# Mutating a minibinder against a CHRD domain-containing protein

The target is a CHRD domain-containing protein from an unclassified Novosphingobium.

Target sequence: MRKIIPTLAAAAFVLIAPHAQAKPVTLTAALTGPAETGGGDADGTGGFKAEADDETGDFCFTLWAENTTKPTMAHVHEGAAGADGKPVATLEVTGKDSDSCIAMEPELVKKIIAAPQDYYVNVHTVDFPKGAVRGQLEVK

Starting binder sequence: QREGKTLEEEVIEIFEKNVKQMQEVGRLMRKAKNPEEYKEPKKEFLETQKDYLELYEEFLEKQ

Predicted structure:
Amino acid sequence: MRKIIPTLAAAAFVLIAPHAQAKPVTLTAALTGPAETGGGDADGTGGFKAEADDETGDFCFTLWAENTTKPTMAHVHEGAAGADGKPVATLEVTGKDSDSCIAMEPELVKKIIAAPQDYYVNVHTVDFPKGAVRGQLEVK
Amino acid sequence: QREGKTLEEEVIEIFEKNVKQMQEVGRLMRKAKNPEEYKEPKKEFLETQKDYLELYEEFLEKQ
């Protein structure tokens, strides 16, 4: 014997809770060879653009280099212009027309947004293992 | 002279692993409806990144 229990479903009032959604912060950098303190790829250029969420640490970015050999590594570093500092994040070189999304610690994102000129992005190549192109971060 | 894997080789290997984890997290983030769907890969990525950055600093200090 089958029991069928018809449940009168009251029309579900879908409660759409407001999502606390932080507006992403745009970070940019213009990368050049001469910006590398130890000397970089003289003809090298590049660009970085990211949308960063300082509440979640979510971080979507485009990173590219031009007039360099093949990139090997890329980082965000602590360091004001003319100084070198610790790497604080791993980056992928995506190319101009692609992006990658990563996570950072939210507190790191907040520090970067508070003082972007104290951080830089760089790209390494085989020919410039200490760095081919570098640019300081800016909030837009 | 190398008797085994150099510190530089270890640094590059962990960097490459961390990039692969980054790519996987990014793929999941684009498809996810909420952060819970990529929470574990994100955690693994951040843990590996921390290990990589510590090892990279050690490598720089020994240059």

All structures and binding effects described here come from computation, not from experiment.

## Q49I

Q49, on the binder's second helix, rests against target A89 and hydrogen-bonds to the backbone of target T90. Isoleucine here is predicted to be severely damaging, and the variant cannot be placed reliably on the target. It probably gives up the hydrogen bond without compensation from its short, β-branched side chain.

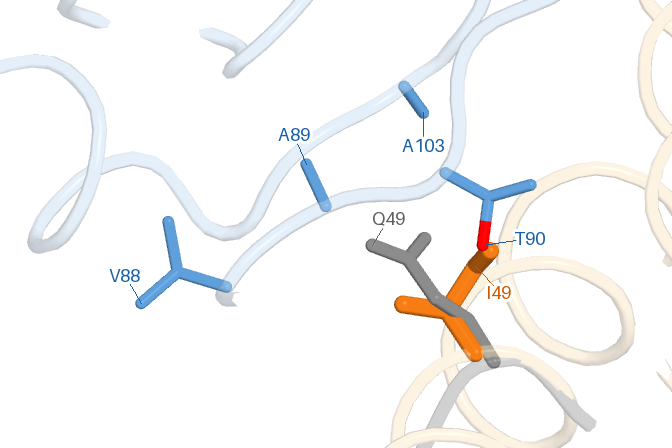
Q49I laid onto the parent's pose, with the old side chain in gray, the new one in orange, and target V88, A89, T90 and A103 in blue. The close-ups each come from a single predicted structure, whose polar contacts are dashed; the description keeps to bonds found in a majority of the models.

## Q23L

On the binder's first helix, Q23 lies against target E92 and hydrogen-bonds to it. The leucine variant is a poorer predicted binder. L23 only grazes target E92 and S100, and a hydrocarbon presumably makes an inferior partner for a carboxylate.

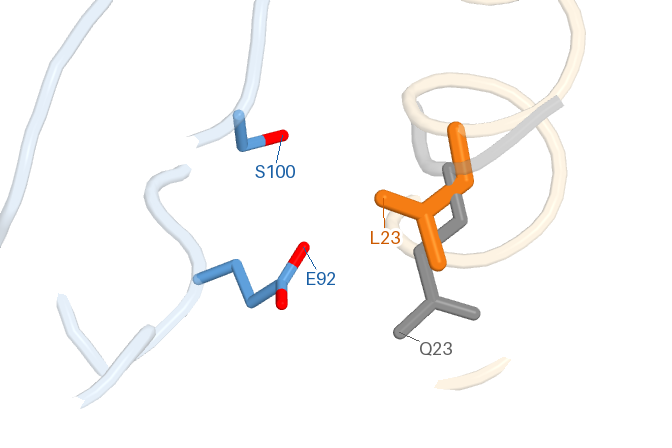
Q23L beside target E92 and S100.

## N18S/E57D

Binder N18 hydrogen-bonds to target T90, while E57, on the second helix, brushes target K86 and P87. Shortening both side chains is predicted to be damaging. D57 gains a salt bridge to target K86, but S18 hardly reaches T90, a loss that may outweigh the gain.

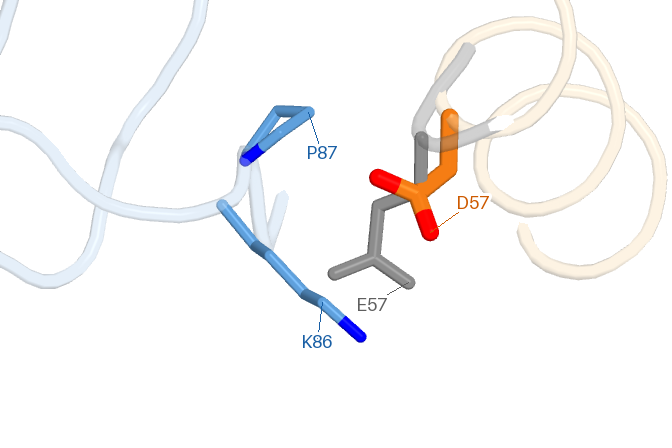
E57D beside target K86 and P87.

## G26W/Y56K

Binder G26 makes a backbone-to-backbone hydrogen bond with target C101, and binder Y56 lies against target H75 and P87. This variant is a poorer predicted binder than the parent sequence, and its placement is uncertain. Tryptophan may crowd a close backbone approach, or lysine may be an inadequate substitute for the ring.

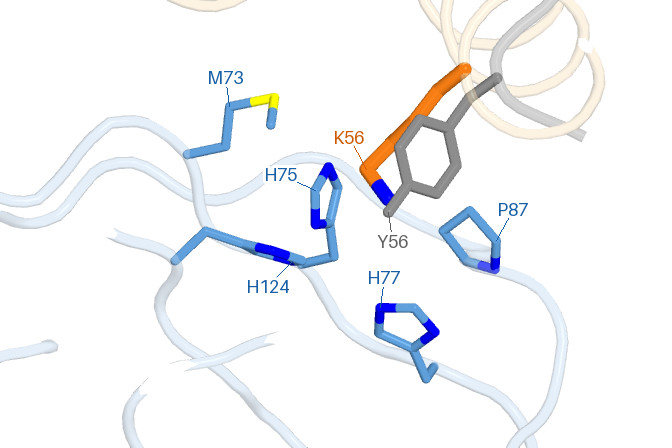
Y56K among target M73, H75, H77, P87 and H124.

## Q49R/L53P

Binder Q49 contacts target A89 and the T90 backbone; a turn later, L53 covers target P87 and V88. Together the mutations are predicted to be damaging. The binder shifts: R49 hydrogen-bonds to the backbone of target A103, and P53 makes no lasting contact. Binder L60 and E61 move onto target P87, while F15 and N18 lose their hold on target T90. Proline may distort the helix, though arginine could also drive the shift.

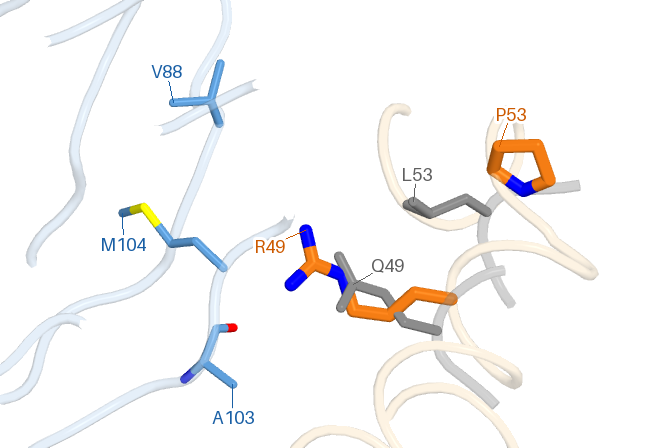
Q49R/L53P with the old binder laid onto the new pose, near target V88, A103 and M104.

## R27K/K42Y

R27, on the binder's first helix, has no consistent partner. K42, on the second, forms a salt bridge with target D58, hydrogen-bonds to the target's T56 backbone and touches its A103. The pair is predicted to be advantageous, and this variant becomes the parent sequence.

Y42 lies against target I102 and A103 and hydrogen-bonds to the A103 backbone. Binder I12, F15 and Q49 gain contacts with target T72, A74 and T90, respectively, while binder M29 and Y38 release target D58. Because K27 remains unengaged, the ring's fit to nonpolar surface is the likelier explanation, although neither mutation is tested alone.

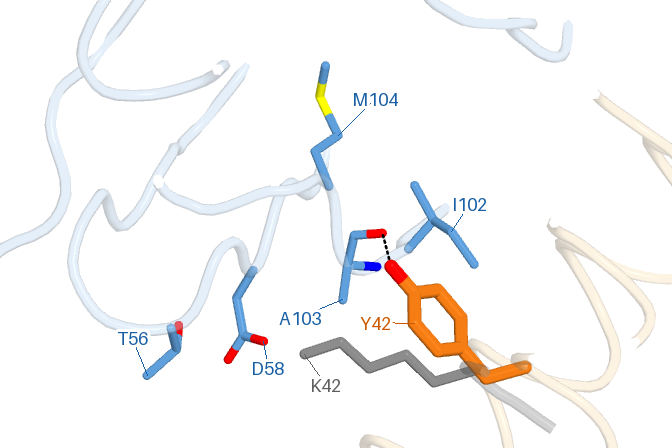
K42Y among target T56, D58, I102, A103 and M104.

## V25F/Y52T

Binder V25 touches target I102. Binder Y52 nestles among target M73, H75 and T90, hydrogen-bonding to the histidine. The variant is a far poorer predicted binder, with no dependable bound arrangement. Threonine probably cannot span the tyrosine's site, and phenylalanine may be too bulky at position 25.

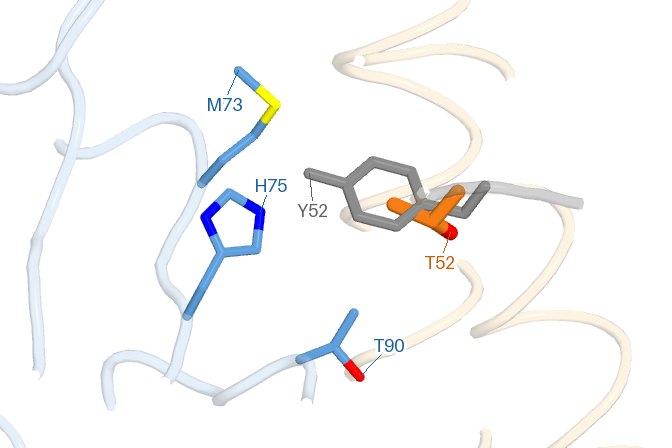
Y52T laid onto the parent's pose, with target M73, H75 and T90.

## F15M

From the binder's first helix, F15 contacts target T72, M73, A74 and T90. Methionine is predicted to be highly damaging, leaving no well-defined complex. Hydrophobicity alone seems insufficient here; the site probably favors a broad, rigid ring.

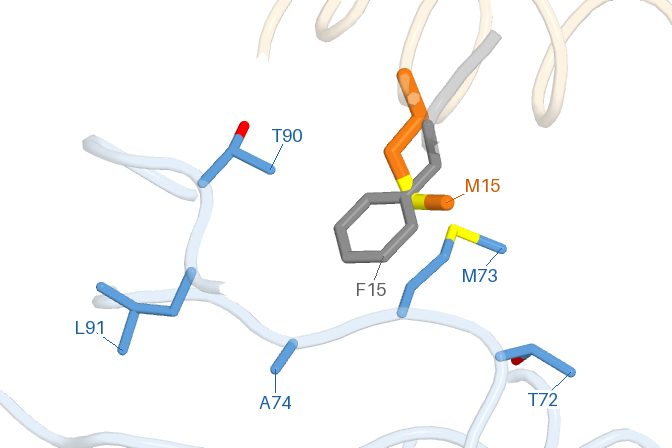
F15M among target T72, M73, A74, T90 and L91.

## M22Q/M29K

Both methionines lie on the binder's first helix, M22 against target F61, T90 and I102, and M29 against target I102 and A103. Replacing them gives a better predicted binder, and both mutations are carried forward.

Q22 stays against target I102 while hydrogen-bonding to the backbone and side chain of T90, and K29 bonds to the backbone of target T56. Binder Q23 gains a hydrogen bond to target S100, and Y42 trades its bond to target A103 for one to E105. Binder V25 and F45 leave target I102. Satisfying the target's polar groups plausibly repays the lost packing, but the credit cannot be divided between the mutations.

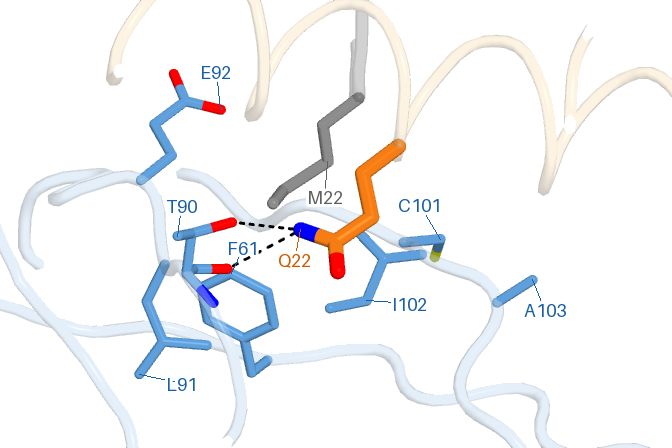
M22Q among target F61, T90, L91, E92, C101, I102 and A103.

## F15S/G26P

Binder F15 now covers target M73, A74 and T90, whereas G26 merely skims target I102 and A103. The combination is predicted to be severely damaging, and no credible complex emerges. Serine removes the ring and proline lacks the amide hydrogen a helix uses, so either could be responsible.

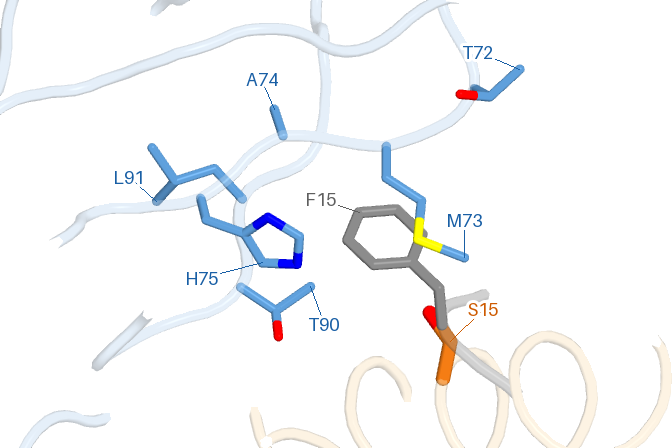
F15S among target T72, M73, A74, H75, T90 and L91.

## V11T

V11, early in the binder's first helix, leans on target M73. Threonine is predicted to be tolerated but is not retained. Similar in shape yet more polar, it only grazes M73, suggesting that this contact contributes little.

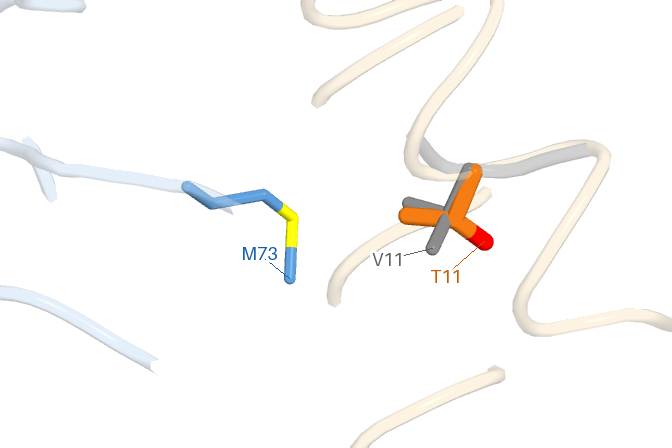
V11T beside target M73.

## Y56I

Binder Y56 spans target M73, H75, P87 and H124. Isoleucine makes a poorer predicted binder. It keeps these neighbors except H124. Binder I12, F15 and N18 gain packing, but hydrogen bonds from binder Q22, Q23 and Y42 to target T90, S100 and E105 disappear. The larger ring may help seat the whole binder.

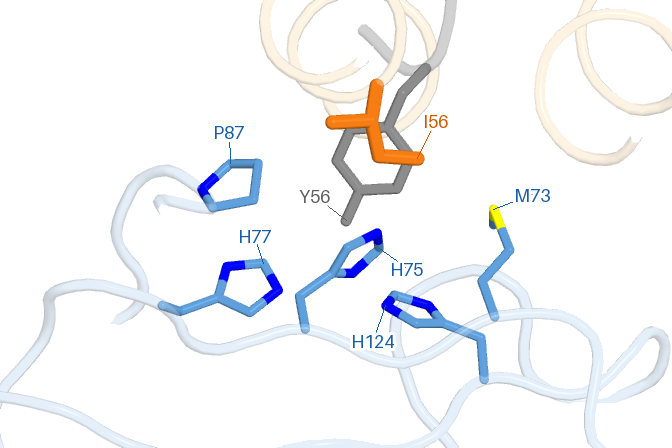
Y56I among target M73, H75, H77, P87 and H124.

## F15L/Y56R

These mutations remove the binder's rings over target M73, A74 and T90 and over target M73, H75, P87 and H124. The result is a much poorer predicted binder whose position is unresolved. Lost aromatic packing is a reasonable explanation, consistent with the earlier single mutations at both positions.

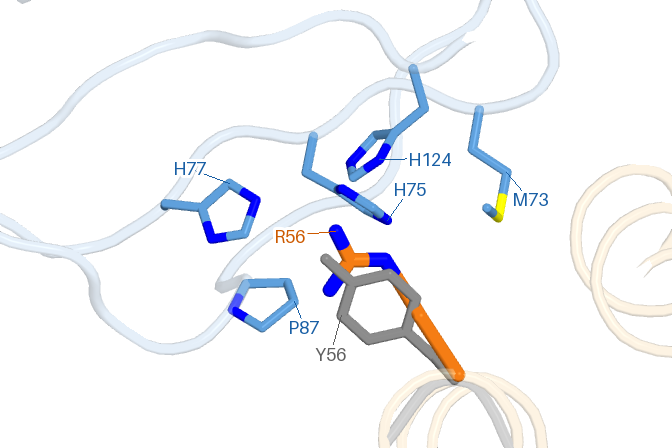
Y56R laid onto the parent's pose, with target M73, H75, H77, P87 and H124.

## Q49F

In the current parent sequence, binder Q49 makes only glancing contact with target T90. Phenylalanine is predicted to be advantageous and joins the parent sequence.

Its ring settles against target V88 and T90, apparently turning an underused position into useful packing. The contrast with Q49I may reflect shape, but also context: that mutation removed a hydrogen bond to the target's T90 backbone, which binder Q22 now engages.

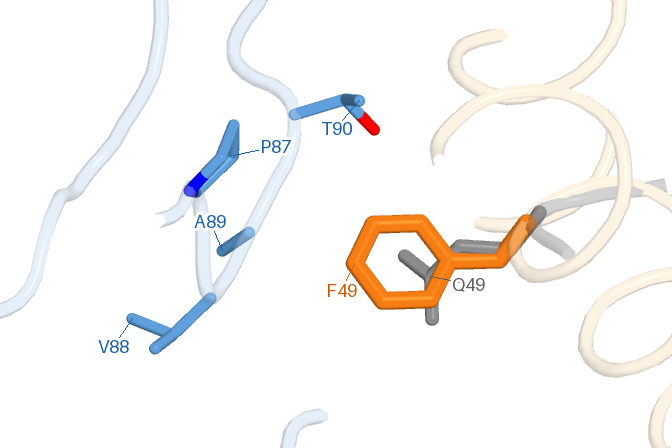
Q49F beside target P87, V88, A89 and T90.

## E57K

Binder E57 now forms a salt bridge with target K86. Reversing the charge is predicted to be tolerated, and the parent sequence stays as it is. K57 finds no steady partner, so the bridge seems dispensable, perhaps because water competes for both charges.

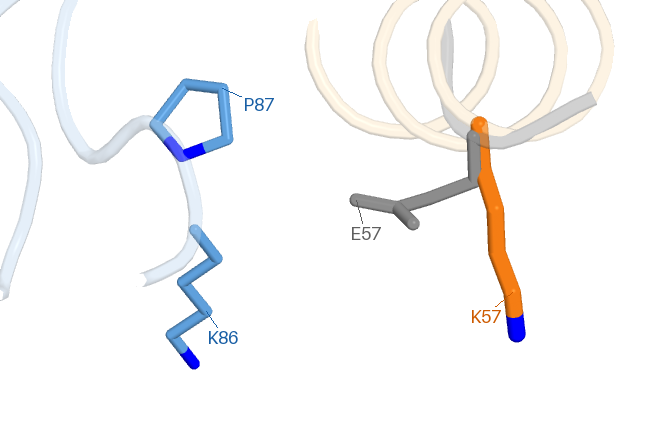
E57K beside target K86 and P87.

## E8P/L60V

Near the binder's two ends, E8 brushes target V126 and L60 rests on target K130. This pair is predicted to be strongly damaging, and the binder has no reliable placement. Proline may disrupt the first helix, while valine shortens the reach of position 60 and suits helices less well.

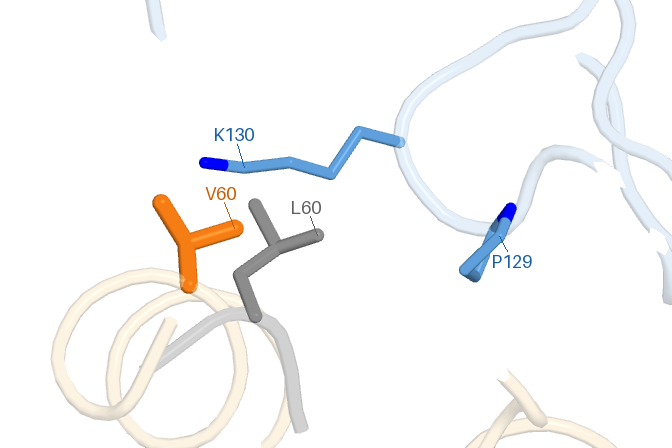
L60V beside target P129 and K130.

## Y52R/L53F

Binder Y52 contacts target M73 and T90 and hydrogen-bonds to H75; neighboring L53 touches target P87. A far poorer predicted binder results, without a trustworthy bound structure. Flexible, charged arginine probably cannot reproduce the tyrosine's fit, though crowding by F53 may contribute.

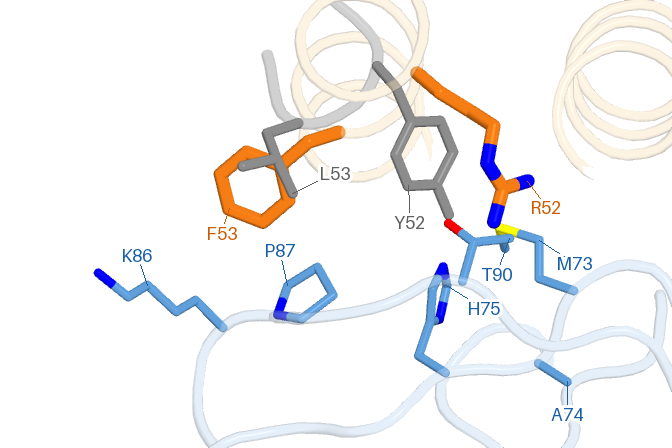
Y52R/L53F among target M73, A74, H75, K86, P87 and T90.

## Q22K

Binder Q22 hydrogen-bonds to the backbone of target T90 and lies against target I102. Lysine is predicted to be severely damaging, and no convincing complex forms. Since both methionine and glutamine are accommodated, the likely problem is a charge confined within the interface.

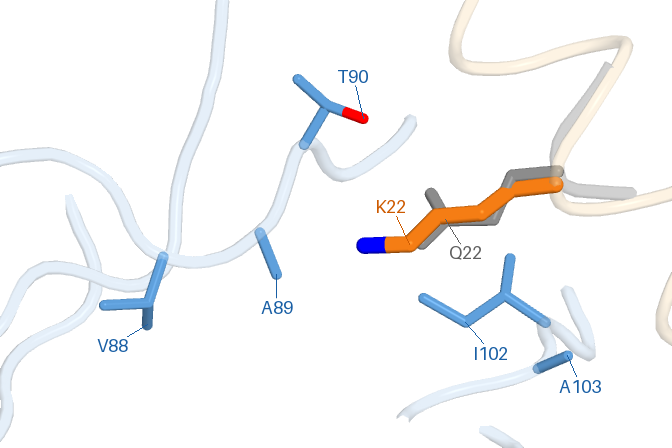
Q22K among target V88, A89, T90, I102 and A103.

## E8R/Q63A

Binder E8 scarcely reaches target V126, and the binder's terminal Q63 touches target P129. The mutations are predicted to be tolerated but are not adopted. R8 lies against V126 and A63 still meets P129, suggesting some freedom of side chain at these peripheral positions.

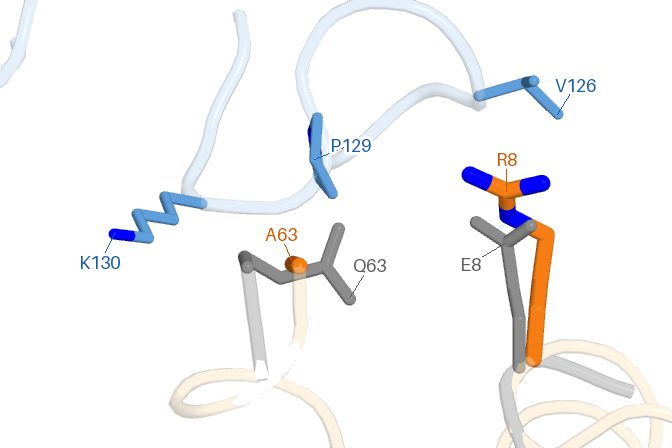
E8R/Q63A with target V126, P129 and K130.

## The design carrying M22Q/R27K/M29K/K42Y/Q49F

The best design overall combines these five mutations. It is a far better predicted binder than the starting sequence, and its interface is modelled with confidence.

Final binder sequence: QREGKTLEEEVIEIFEKNVKQQQEVGKLKRKAKNPEEYKEPYKEFLETFKDYLELYEEFLEKQ

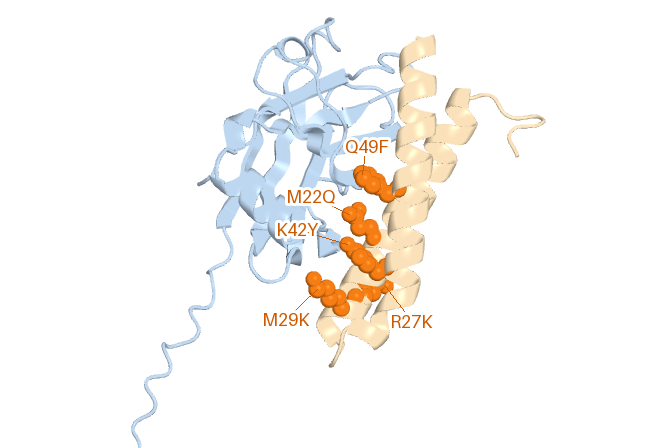
The final complex, with the target in pale blue, the binder in pale orange and the side chains that differ from the start as orange spheres.

## What this target wants from a binder

The predictions favor aromatic side chains over the target strands bearing M73, H75, V88 and T90. Binder F15 and Y56 each outperform a nonaromatic hydrophobic replacement, and F49 improves on a glutamine that has lost its hydrogen bonds. Binder Y52 combines packing with a hydrogen bond to target H75 and appears important, although it is only mutated alongside other positions.

Beside this aromatic cluster, the predictions favor hydrogen-bonding groups: neutral amides at binder positions 18 and 22 for target T90, and at 23 for target E92 and S100. Binder K29 and Y42, each introduced in a pair, serve the target's T56 backbone and E105. Binder positions 8, 11, 57 and 63 allow some variation.

The changes to avoid, by these predictions, are removing the central rings, putting lysine at position 22 and replacing a hydrogen-bonding glutamine with an aliphatic residue. Proline within the helices is also suspect: every variant containing it is a poorer predicted binder, though each carries a second mutation.